The antibody Fv in this study covers a stretch of loops, and the edge of a neighbouring helix, on a DNA-binding phage zinc finger domain-containing protein from Rhodobacterales. The surface mixes prolines and small nonpolar residues with charged side chains and exposed backbone.

Target sequence: MPDFTIHTHPVLAVPCPDCRAATGAWCKRPSGHRAADLHRARKEAADRVFISQHGPDATIRFDEDLDRWQIEAADICAPAAP

Starting Fv: VH: QVQLQQSGAELVRPGTSVKISCKASGYLFLHYAFGWVKQRPGHGLEWIGDIFPLVDVANYNEKFKGKATLTADTSSSTAYMQLSSLTSEDSAVYFCATGDFTFDYWGQGTTLTVSS VL: DIQMTQSSSSFSVSLGDRTTITCKASEDIFNNVAWFQQKPGNAPRLLISGASTLQTGVPSRFSGSGSGKDYTLSITSLQTEDVATYYCQQNSMRTDTFGGGTKLEIK

A model of the two together, with the target as the first chain:
């Protein structure tokens, strides 16, 4: 099972179906340079795998005090209309 | 360290289907895509497609859409390729391969012979 | 679709000589090129990725170069174990394309 907490970005827990970046590797543009943002297909795939593993109500947040990503139960900050 | 072990040679009749397996050893099954490559005798290498087992996505060479179907079973760390409606032009050695961005690791190949 | 053309299907080369194998893409592929060696009865072996990055365990007499659409694999001081077919491959996005292959022969 992938670990969403060990990478510099949680989406890196899955490979990219667009550019074939392996887990842990950042996406590449067609030019071969580092992409400015991770590919949409990778983000969507990461969301599906995260929900399958942790449930639809879980979230992931960077904890600046611990310098690491944390997976949290839903509704710590329930959405309110802004 | 990745090792890829493919299923054995197949001798089949035209019009049938065959399913070739590629078992990965080690940690890497969910890490990479698994590609499939065709090589007919006296011909070069031809990319069929790849599958990403963790995210259940497959990409295909247009020439092989409708011919090849790629699947994976994460519990057994095995990638599969099914070839349908076989003809003599499908007689070839088929390789699975994997790696970061390209193919670092290759299976030993599976020889398919389609004969009437 | 990106096409990869290896214009020479075979070369006859003497042991110890230098040889180069060329590959031309139908469009810019920005160094997203790999080179593979294949001997009869074996799977291909990755030699070079990213146009010029030599893989671990590959002898230093192999090198890769090129840019844009034009790429080369060079072998200095050819050895008997270098007799094989060499393929280039583009892997820039979602799809792969192999060149037709170039067979090296001795004498």

All structures and binding outcomes here are predictions, untested by experiment. Numbering runs sequentially along each chain rather than following an antibody scheme. Binder residues are labelled heavy or light, and all others belong to the target. Each variant is built on and compared with the parent sequence, the best design up to that point.

Heavy H31N + light F30D replaces a CDR-H1 histidine that touches Ala22 and hydrogen-bonds to Thr23, and a CDR-L1 phenylalanine lying against Pro30 and Ser31. Predicted affinity comes out far ahead, and both substitutions are kept. Heavy Asn31 preserves the Thr23 bonds, while light Asp30 touches only Ser31. Heavy Ala33 and Phe103 now meet Arg20, although heavy Phe101 loses nonpolar contact with it. Smaller side chains may let the loops settle better, but neither substitution can be credited separately.

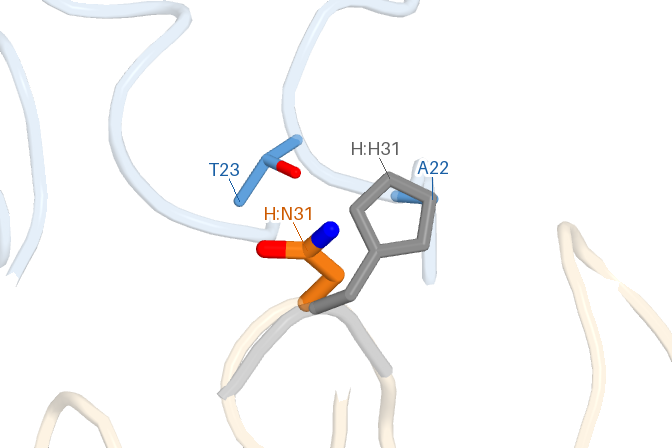
Heavy H31N beside target Ala22 and Thr23, with the old side chain gray, the new one orange and target residues blue. Each close-up shows one of several predicted models, with close polar atoms joined by dashes; some don't hold up in repeat predictions, and the text doesn't count them.

Heavy D50Y + heavy L54G changes two CDR-H2 residues: an aspartate salt-bridged to Arg20 and a leucine covering Pro2, Val14 and Pro15. Modelled affinity decreases sharply. Heavy Tyr50 rests against Arg20 but cannot balance its charge, and heavy Gly54 only grazes Val49. The backbone bond between light Arg94 and Asp18 also disappears. Losing a charge pair and a hydrophobic contact together probably explains the drop.

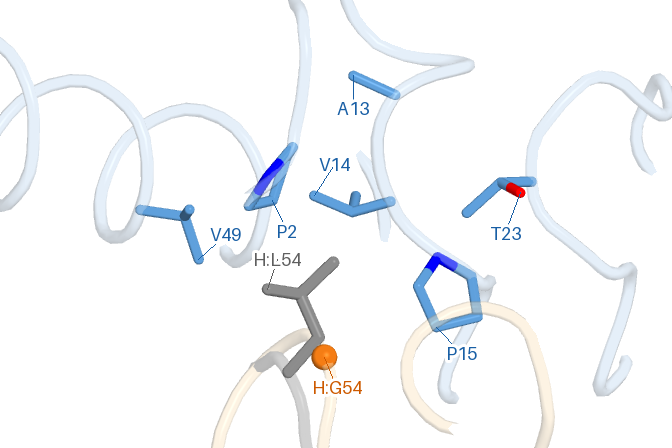
Heavy L54G with target Pro2, Val14, Pro15 and Val49.

Heavy L54W + heavy D100W alters the same leucine and a CDR-H3 aspartate that hydrogen-bonds to the Ala22 backbone. Predicted affinity is far lower. The variant has no reliable binding orientation, so its contacts cannot be read. One or both tryptophans may be too bulky.

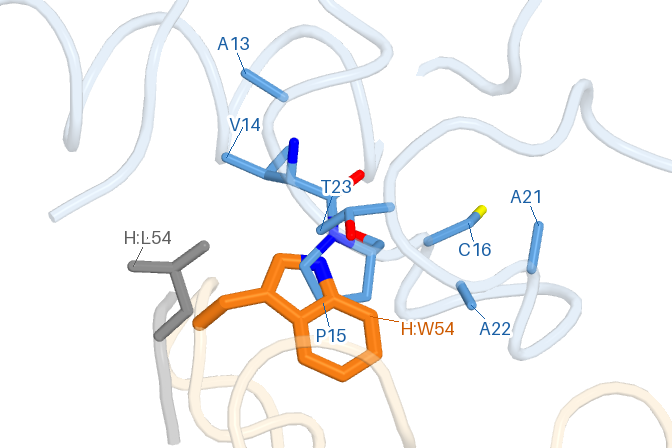
Heavy L54W, laid onto the parent's pose, near target Val14, Pro15 and Thr23.

Heavy F101Y adds a hydroxyl to a CDR-H3 ring that touches Cys19, Ala21 and Lys28, at a position whose backbone bonds to that of Arg20. Carrying it, the binder is predicted to interact more strongly, and it joins the parent sequence. Heavy Tyr101 gives up Cys19, keeps the other contacts and gains a hydrogen bond to the Trp26 backbone. The likely advantage is a polar bond added while the ring stays in place.

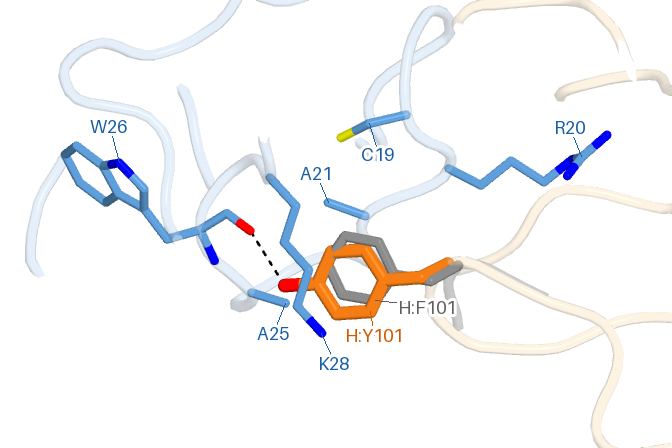
Heavy F101Y among target Arg20, Ala21, Trp26 and Lys28.

Heavy F103V + light N32Q shrinks a CDR-H3 ring lying against Arg20 and lengthens a CDR-L1 asparagine bonded to the Pro30 backbone. The modelled interaction is weakened. Light Gln32 reaches further, adding Ser31 and the Arg29 backbone, but heavy Val103 has no persistent contact and heavy Ala33 leaves Arg20. Uncovering the arginine plausibly costs more than the glutamine gains.

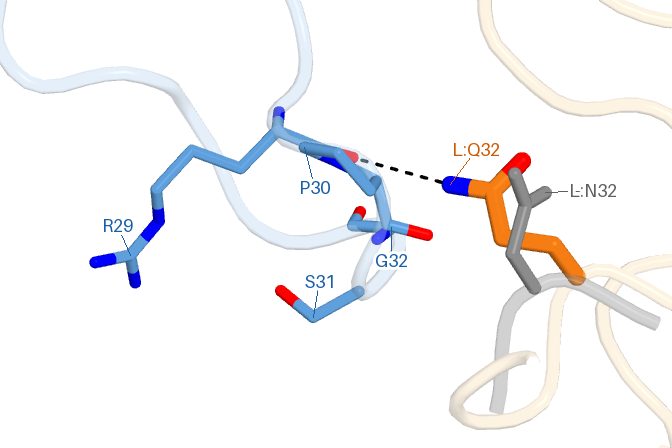
Light N32Q beside target Arg29, Pro30 and Ser31.

Heavy Y101Q + light M93K replaces the tyrosine bonded to Trp26 and a CDR-L3 methionine touching Asp18, Pro30 and His39. Predicted affinity goes down. Heavy Gln101 trades the Trp26 bond for one to Lys28, and light Lys93 merely brushes Asp18, forming no salt bridge. Both give up nonpolar surface, which may underlie the loss.

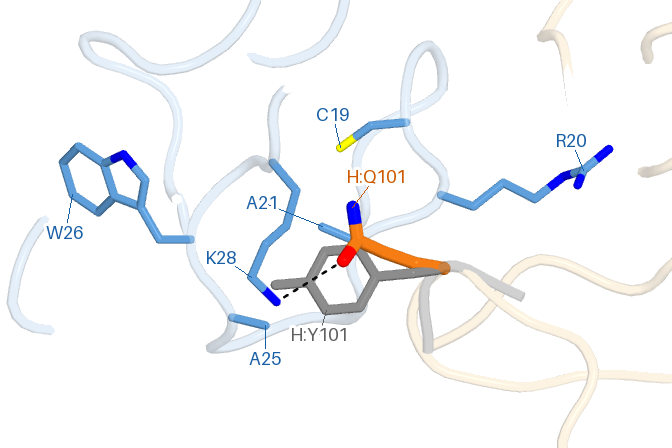
Heavy Y101Q with target Ala21, Trp26 and Lys28.

Heavy V55I + heavy D100N extends a CDR-H2 valine that touches Val14 and Ala45 and bonds through its backbone to Arg48, and neutralises the aspartate at Ala22. Computed affinity comes out ahead, and both substitutions carry forward. Heavy Asn100 makes the same contacts as the aspartate, while heavy Ile55 also reaches Pro17. Its extra carbon probably fills this nonpolar patch better, though the pair leaves the credit uncertain.

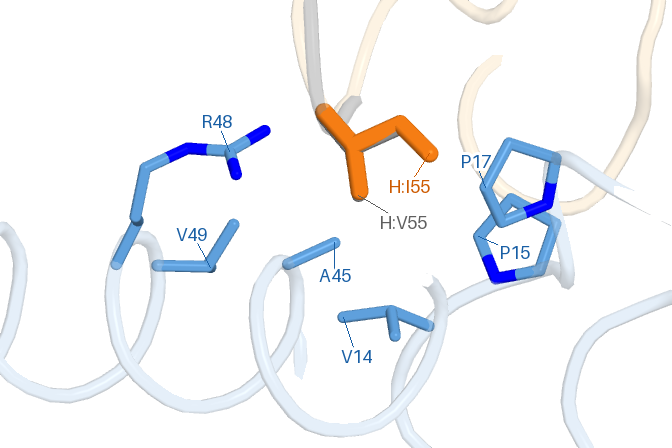
Heavy V55I among target Val14, Pro17, Ala45 and Arg48.

Light N32D + light N91D makes acids of the asparagine bonded to Pro30 and a CDR-L3 asparagine at the fringe of Arg20. Predicted affinity roughly matches that of the parent sequence, which is retained. Light Asp91 forms a salt bridge with Arg20, while light Asp32, lacking an amide donor, loses the Pro30 bond. These effects may cancel, or both may be small.

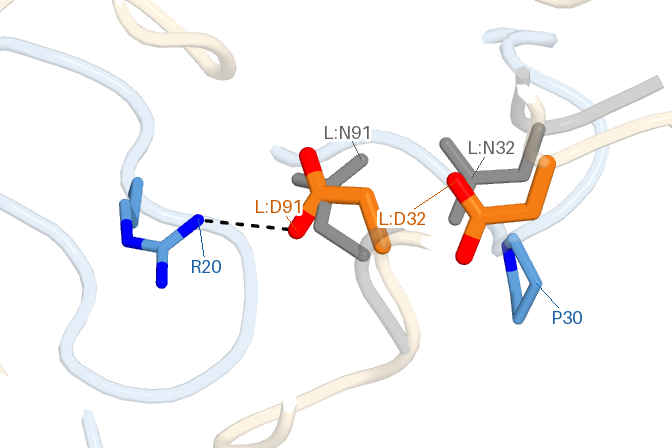
Light N32D + light N91D with target Arg20 and Pro30.

Heavy I55L + light D30Y changes the isoleucine over Val14, Pro17 and Ala45 and the aspartate beside Ser31. Modelled affinity is lower. The new residues add contacts, heavy Leu55 with Pro15 and light Tyr30 with Pro30, but the Arg48 bond goes and heavy Ala33 and Phe103 lose Arg20. Gains at the edges seem to come at the expense of the central fit.

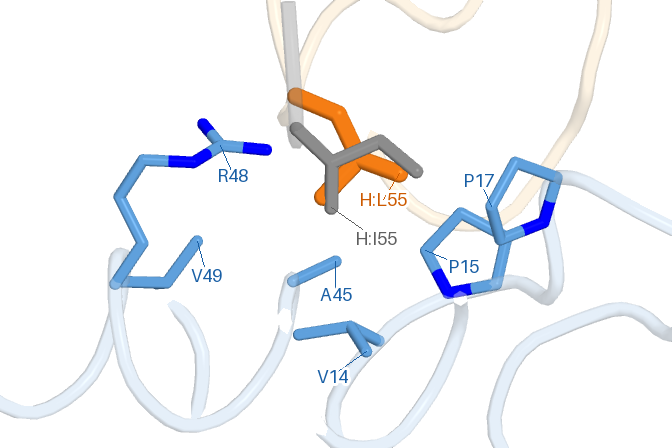
Heavy I55L near target Val14, Pro15, Pro17 and Arg48.

Light N91D alone revisits the asparagine that skirts Arg20. The binder's predicted interaction is about as strong as before, and the substitution is not adopted. This time the aspartate forms no salt bridge, and heavy Leu54 slips off Val49. Arg20 already pairs with heavy Asp50 and light Asp96, so another acid may have little to offer.

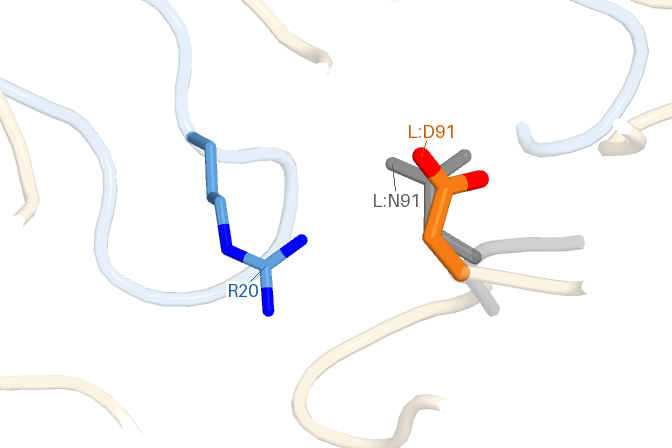
Light N91D near target Arg20.

Light N32D + light S92Y changes the asparagine at Pro30 and a CDR-L3 serine only marginally in contact with Asp18. The modelled interaction is essentially preserved, and the parent sequence stands. Light Asp32 draws away from Pro30 as light Tyr92 settles against it, and heavy Leu54 again loses Val49. The ring may compensate, or the Pro30 bond may simply matter little.

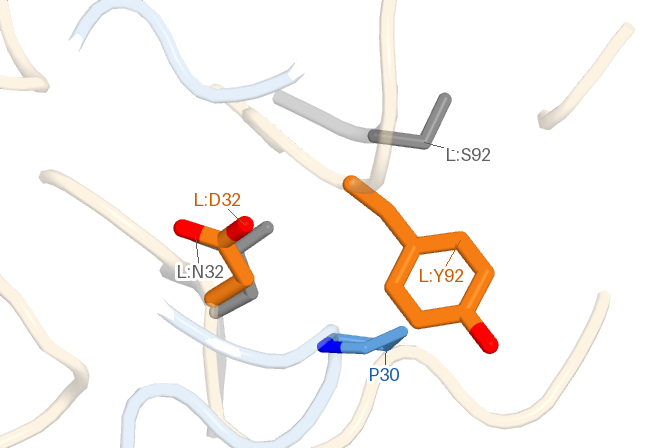
Light N32D + light S92Y around target Pro30.

Heavy N100T + light R94K replaces the asparagine bonded to Ala22 and a CDR-L3 arginine that touches Pro17 and salt-bridges to Asp18. Predicted affinity goes down. Heavy Thr100 still holds Ala22, through a backbone bond, but light Lys94 loses both Pro17 and the salt bridge. The light chain gains bonds to Lys28, while the heavy chain sheds bonds to Thr23 and Arg20. Charge alone apparently cannot reproduce the arginine's reach, though either substitution could be responsible.

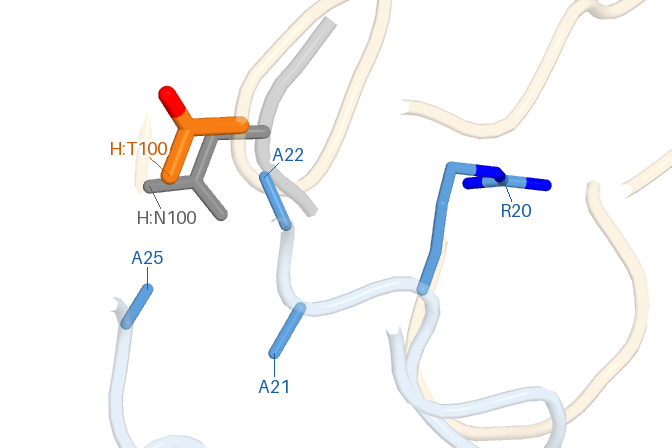
Heavy N100T beside target Arg20, Ala21 and Ala22.

Heavy Y101W + light N32W enlarges the tyrosine bonded to Trp26 and the asparagine bonded to Pro30. Computed affinity comes out behind. Heavy Trp101 keeps the tyrosine's contacts, including the Trp26 bond, and light Trp32 spreads over Cys19, Arg29 and Pro30. The contacts do not explain the decline.

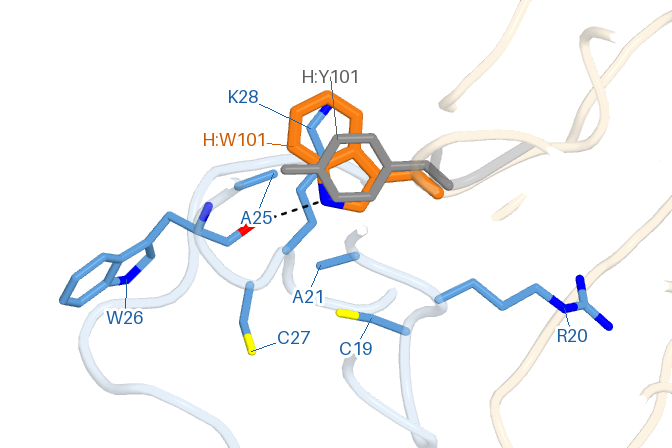
Heavy Y101W among target Arg20, Ala21, Trp26 and Lys28.

Heavy I55V + heavy Y101D shortens the isoleucine that reaches Pro17 and replaces the ring against Ala21 and Lys28. Predicted affinity decreases steeply. Heavy Val55 falls short of Pro17, and heavy Asp101 retains only a bond to Arg20. The light chain also loses its Pro17 contact and Pro30 bond. A short acid appears unable to stand in for the ring, even with a lysine nearby.

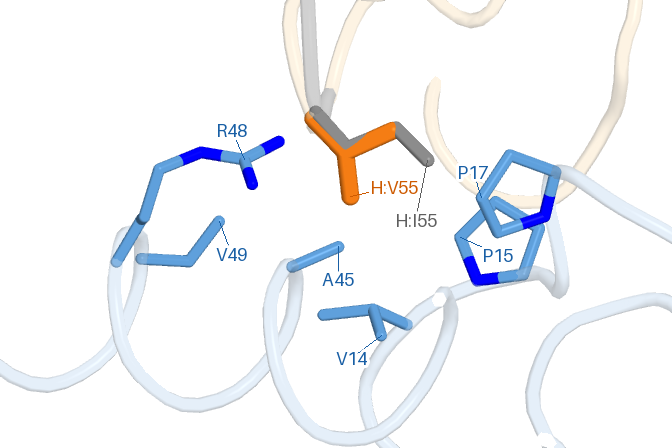
Heavy I55V with target Val14, Pro17, Ala45 and Arg48.

Heavy I55V alone trims the side chain spanning Val14, Pro17 and Ala45. Modelled affinity is lower. Only the Pro17 contact disappears, which supports a real role for isoleucine's extra carbon. The milder decline also suggests that heavy Y101D deepens the loss in the preceding pair.

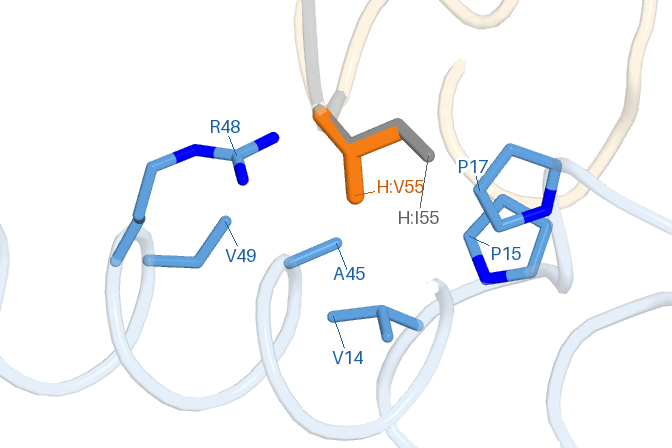
Heavy I55V alone, near target Val14, Pro17 and Ala45.

Heavy F52W + heavy Y101D changes a CDR-H2 ring nestled against Pro15, Cys16, Pro17 and Arg20, along with the tyrosine at Ala21, Trp26 and Lys28. The binder is predicted to interact far more weakly. Its pose shifts: heavy Trp52 keeps only Pro15 and Arg20, heavy Asp101 disengages, and heavy Asn31 leaves Thr23, despite new light-chain contacts. Since the aspartate accompanies a large loss elsewhere too, the tryptophan's share is unclear.

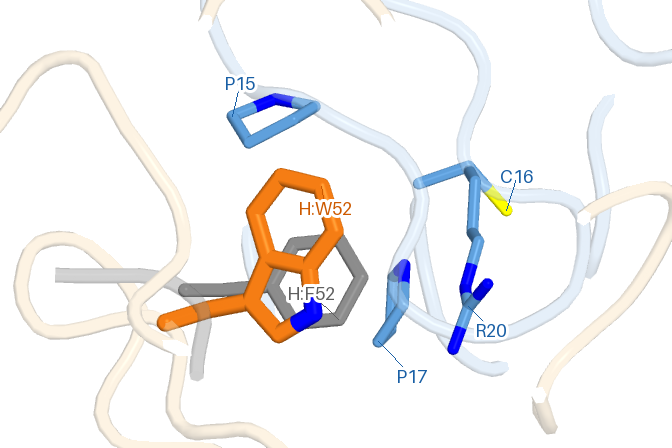
Heavy F52W against target Pro15, Cys16, Pro17 and Arg20.

Heavy G99W + heavy F103D replaces a CDR-H3 glycine just within reach of Arg20 and the phenylalanine resting against it. The modelled interaction is greatly weakened. Heavy Trp99 meets Arg20, but heavy Asp103 only grazes Lys28. Heavy Asn100 loses Ala22 and heavy Tyr101 loses its Arg20 bond, suggesting that the loop is displaced.

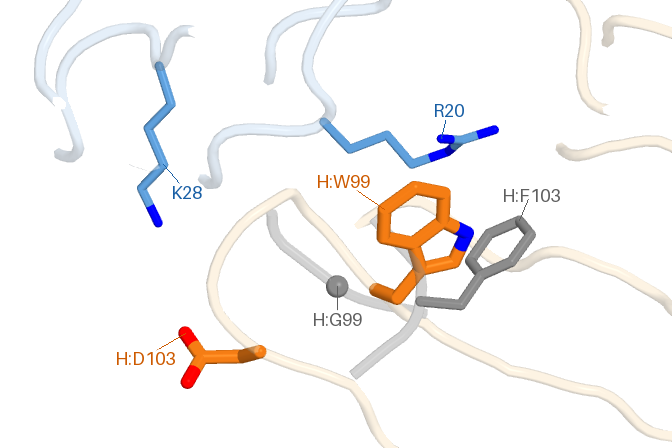
Heavy G99W + heavy F103D near target Arg20 and Lys28, with the old binder laid onto the new pose.

The best design overall carries heavy H31N + V55I + D100N + F101Y with light F30D. Its interface is confidently modelled, and its predicted affinity is far above that of the starting Fv.

Final Fv: VH: QVQLQQSGAELVRPGTSVKISCKASGYLFLNYAFGWVKQRPGHGLEWIGDIFPLIDVANYNEKFKGKATLTADTSSSTAYMQLSSLTSEDSAVYFCATGNYTFDYWGQGTTLTVSS VL: DIQMTQSSSSFSVSLGDRTTITCKASEDIDNNVAWFQQKPGNAPRLLISGASTLQTGVPSRFSGSGSGKDYTLSITSLQTEDVATYYCQQNSMRTDTFGGGTKLEIK

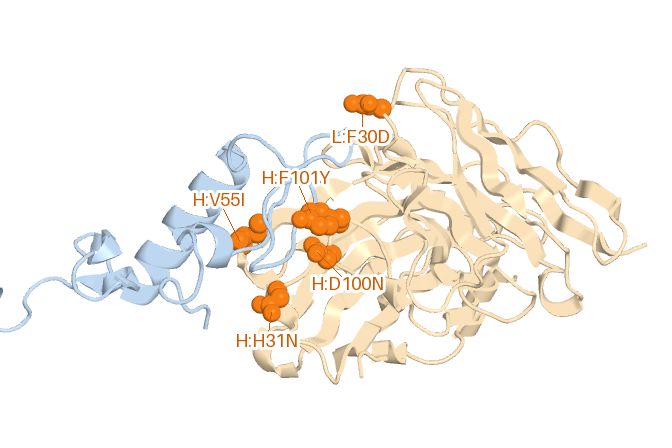
The final complex, with the target pale blue, the binder pale orange and side chains that differ from the start as orange spheres.

For this target, the predictions favor a binder that surrounds Arg20 with acids at heavy 50 and light 96 and phenylalanines at heavy 52 and 103. The nonpolar patch around Val14, Pro15 and Pro17 suits leucine at heavy 54 and isoleucine at heavy 55. Tyrosine at heavy 101 combines a ring against Ala21 and Lys28 with a bond to the Trp26 backbone. Asparagines at heavy 31 and 100 serve Thr23 and Ala22, while light Arg94 pairs with Asp18 beside light Met93.

At the light-chain edge, the favored design has a small aspartate at position 30, and acids at light 32 or 91 bring no predicted gain. The predictions discourage shortening heavy 55, replacing the CDR-H3 rings with small or polar residues, and introducing tryptophan at the positions tried, although most of that evidence comes from paired substitutions. They favor modest changes that extend a contact while leaving the surrounding bonds intact.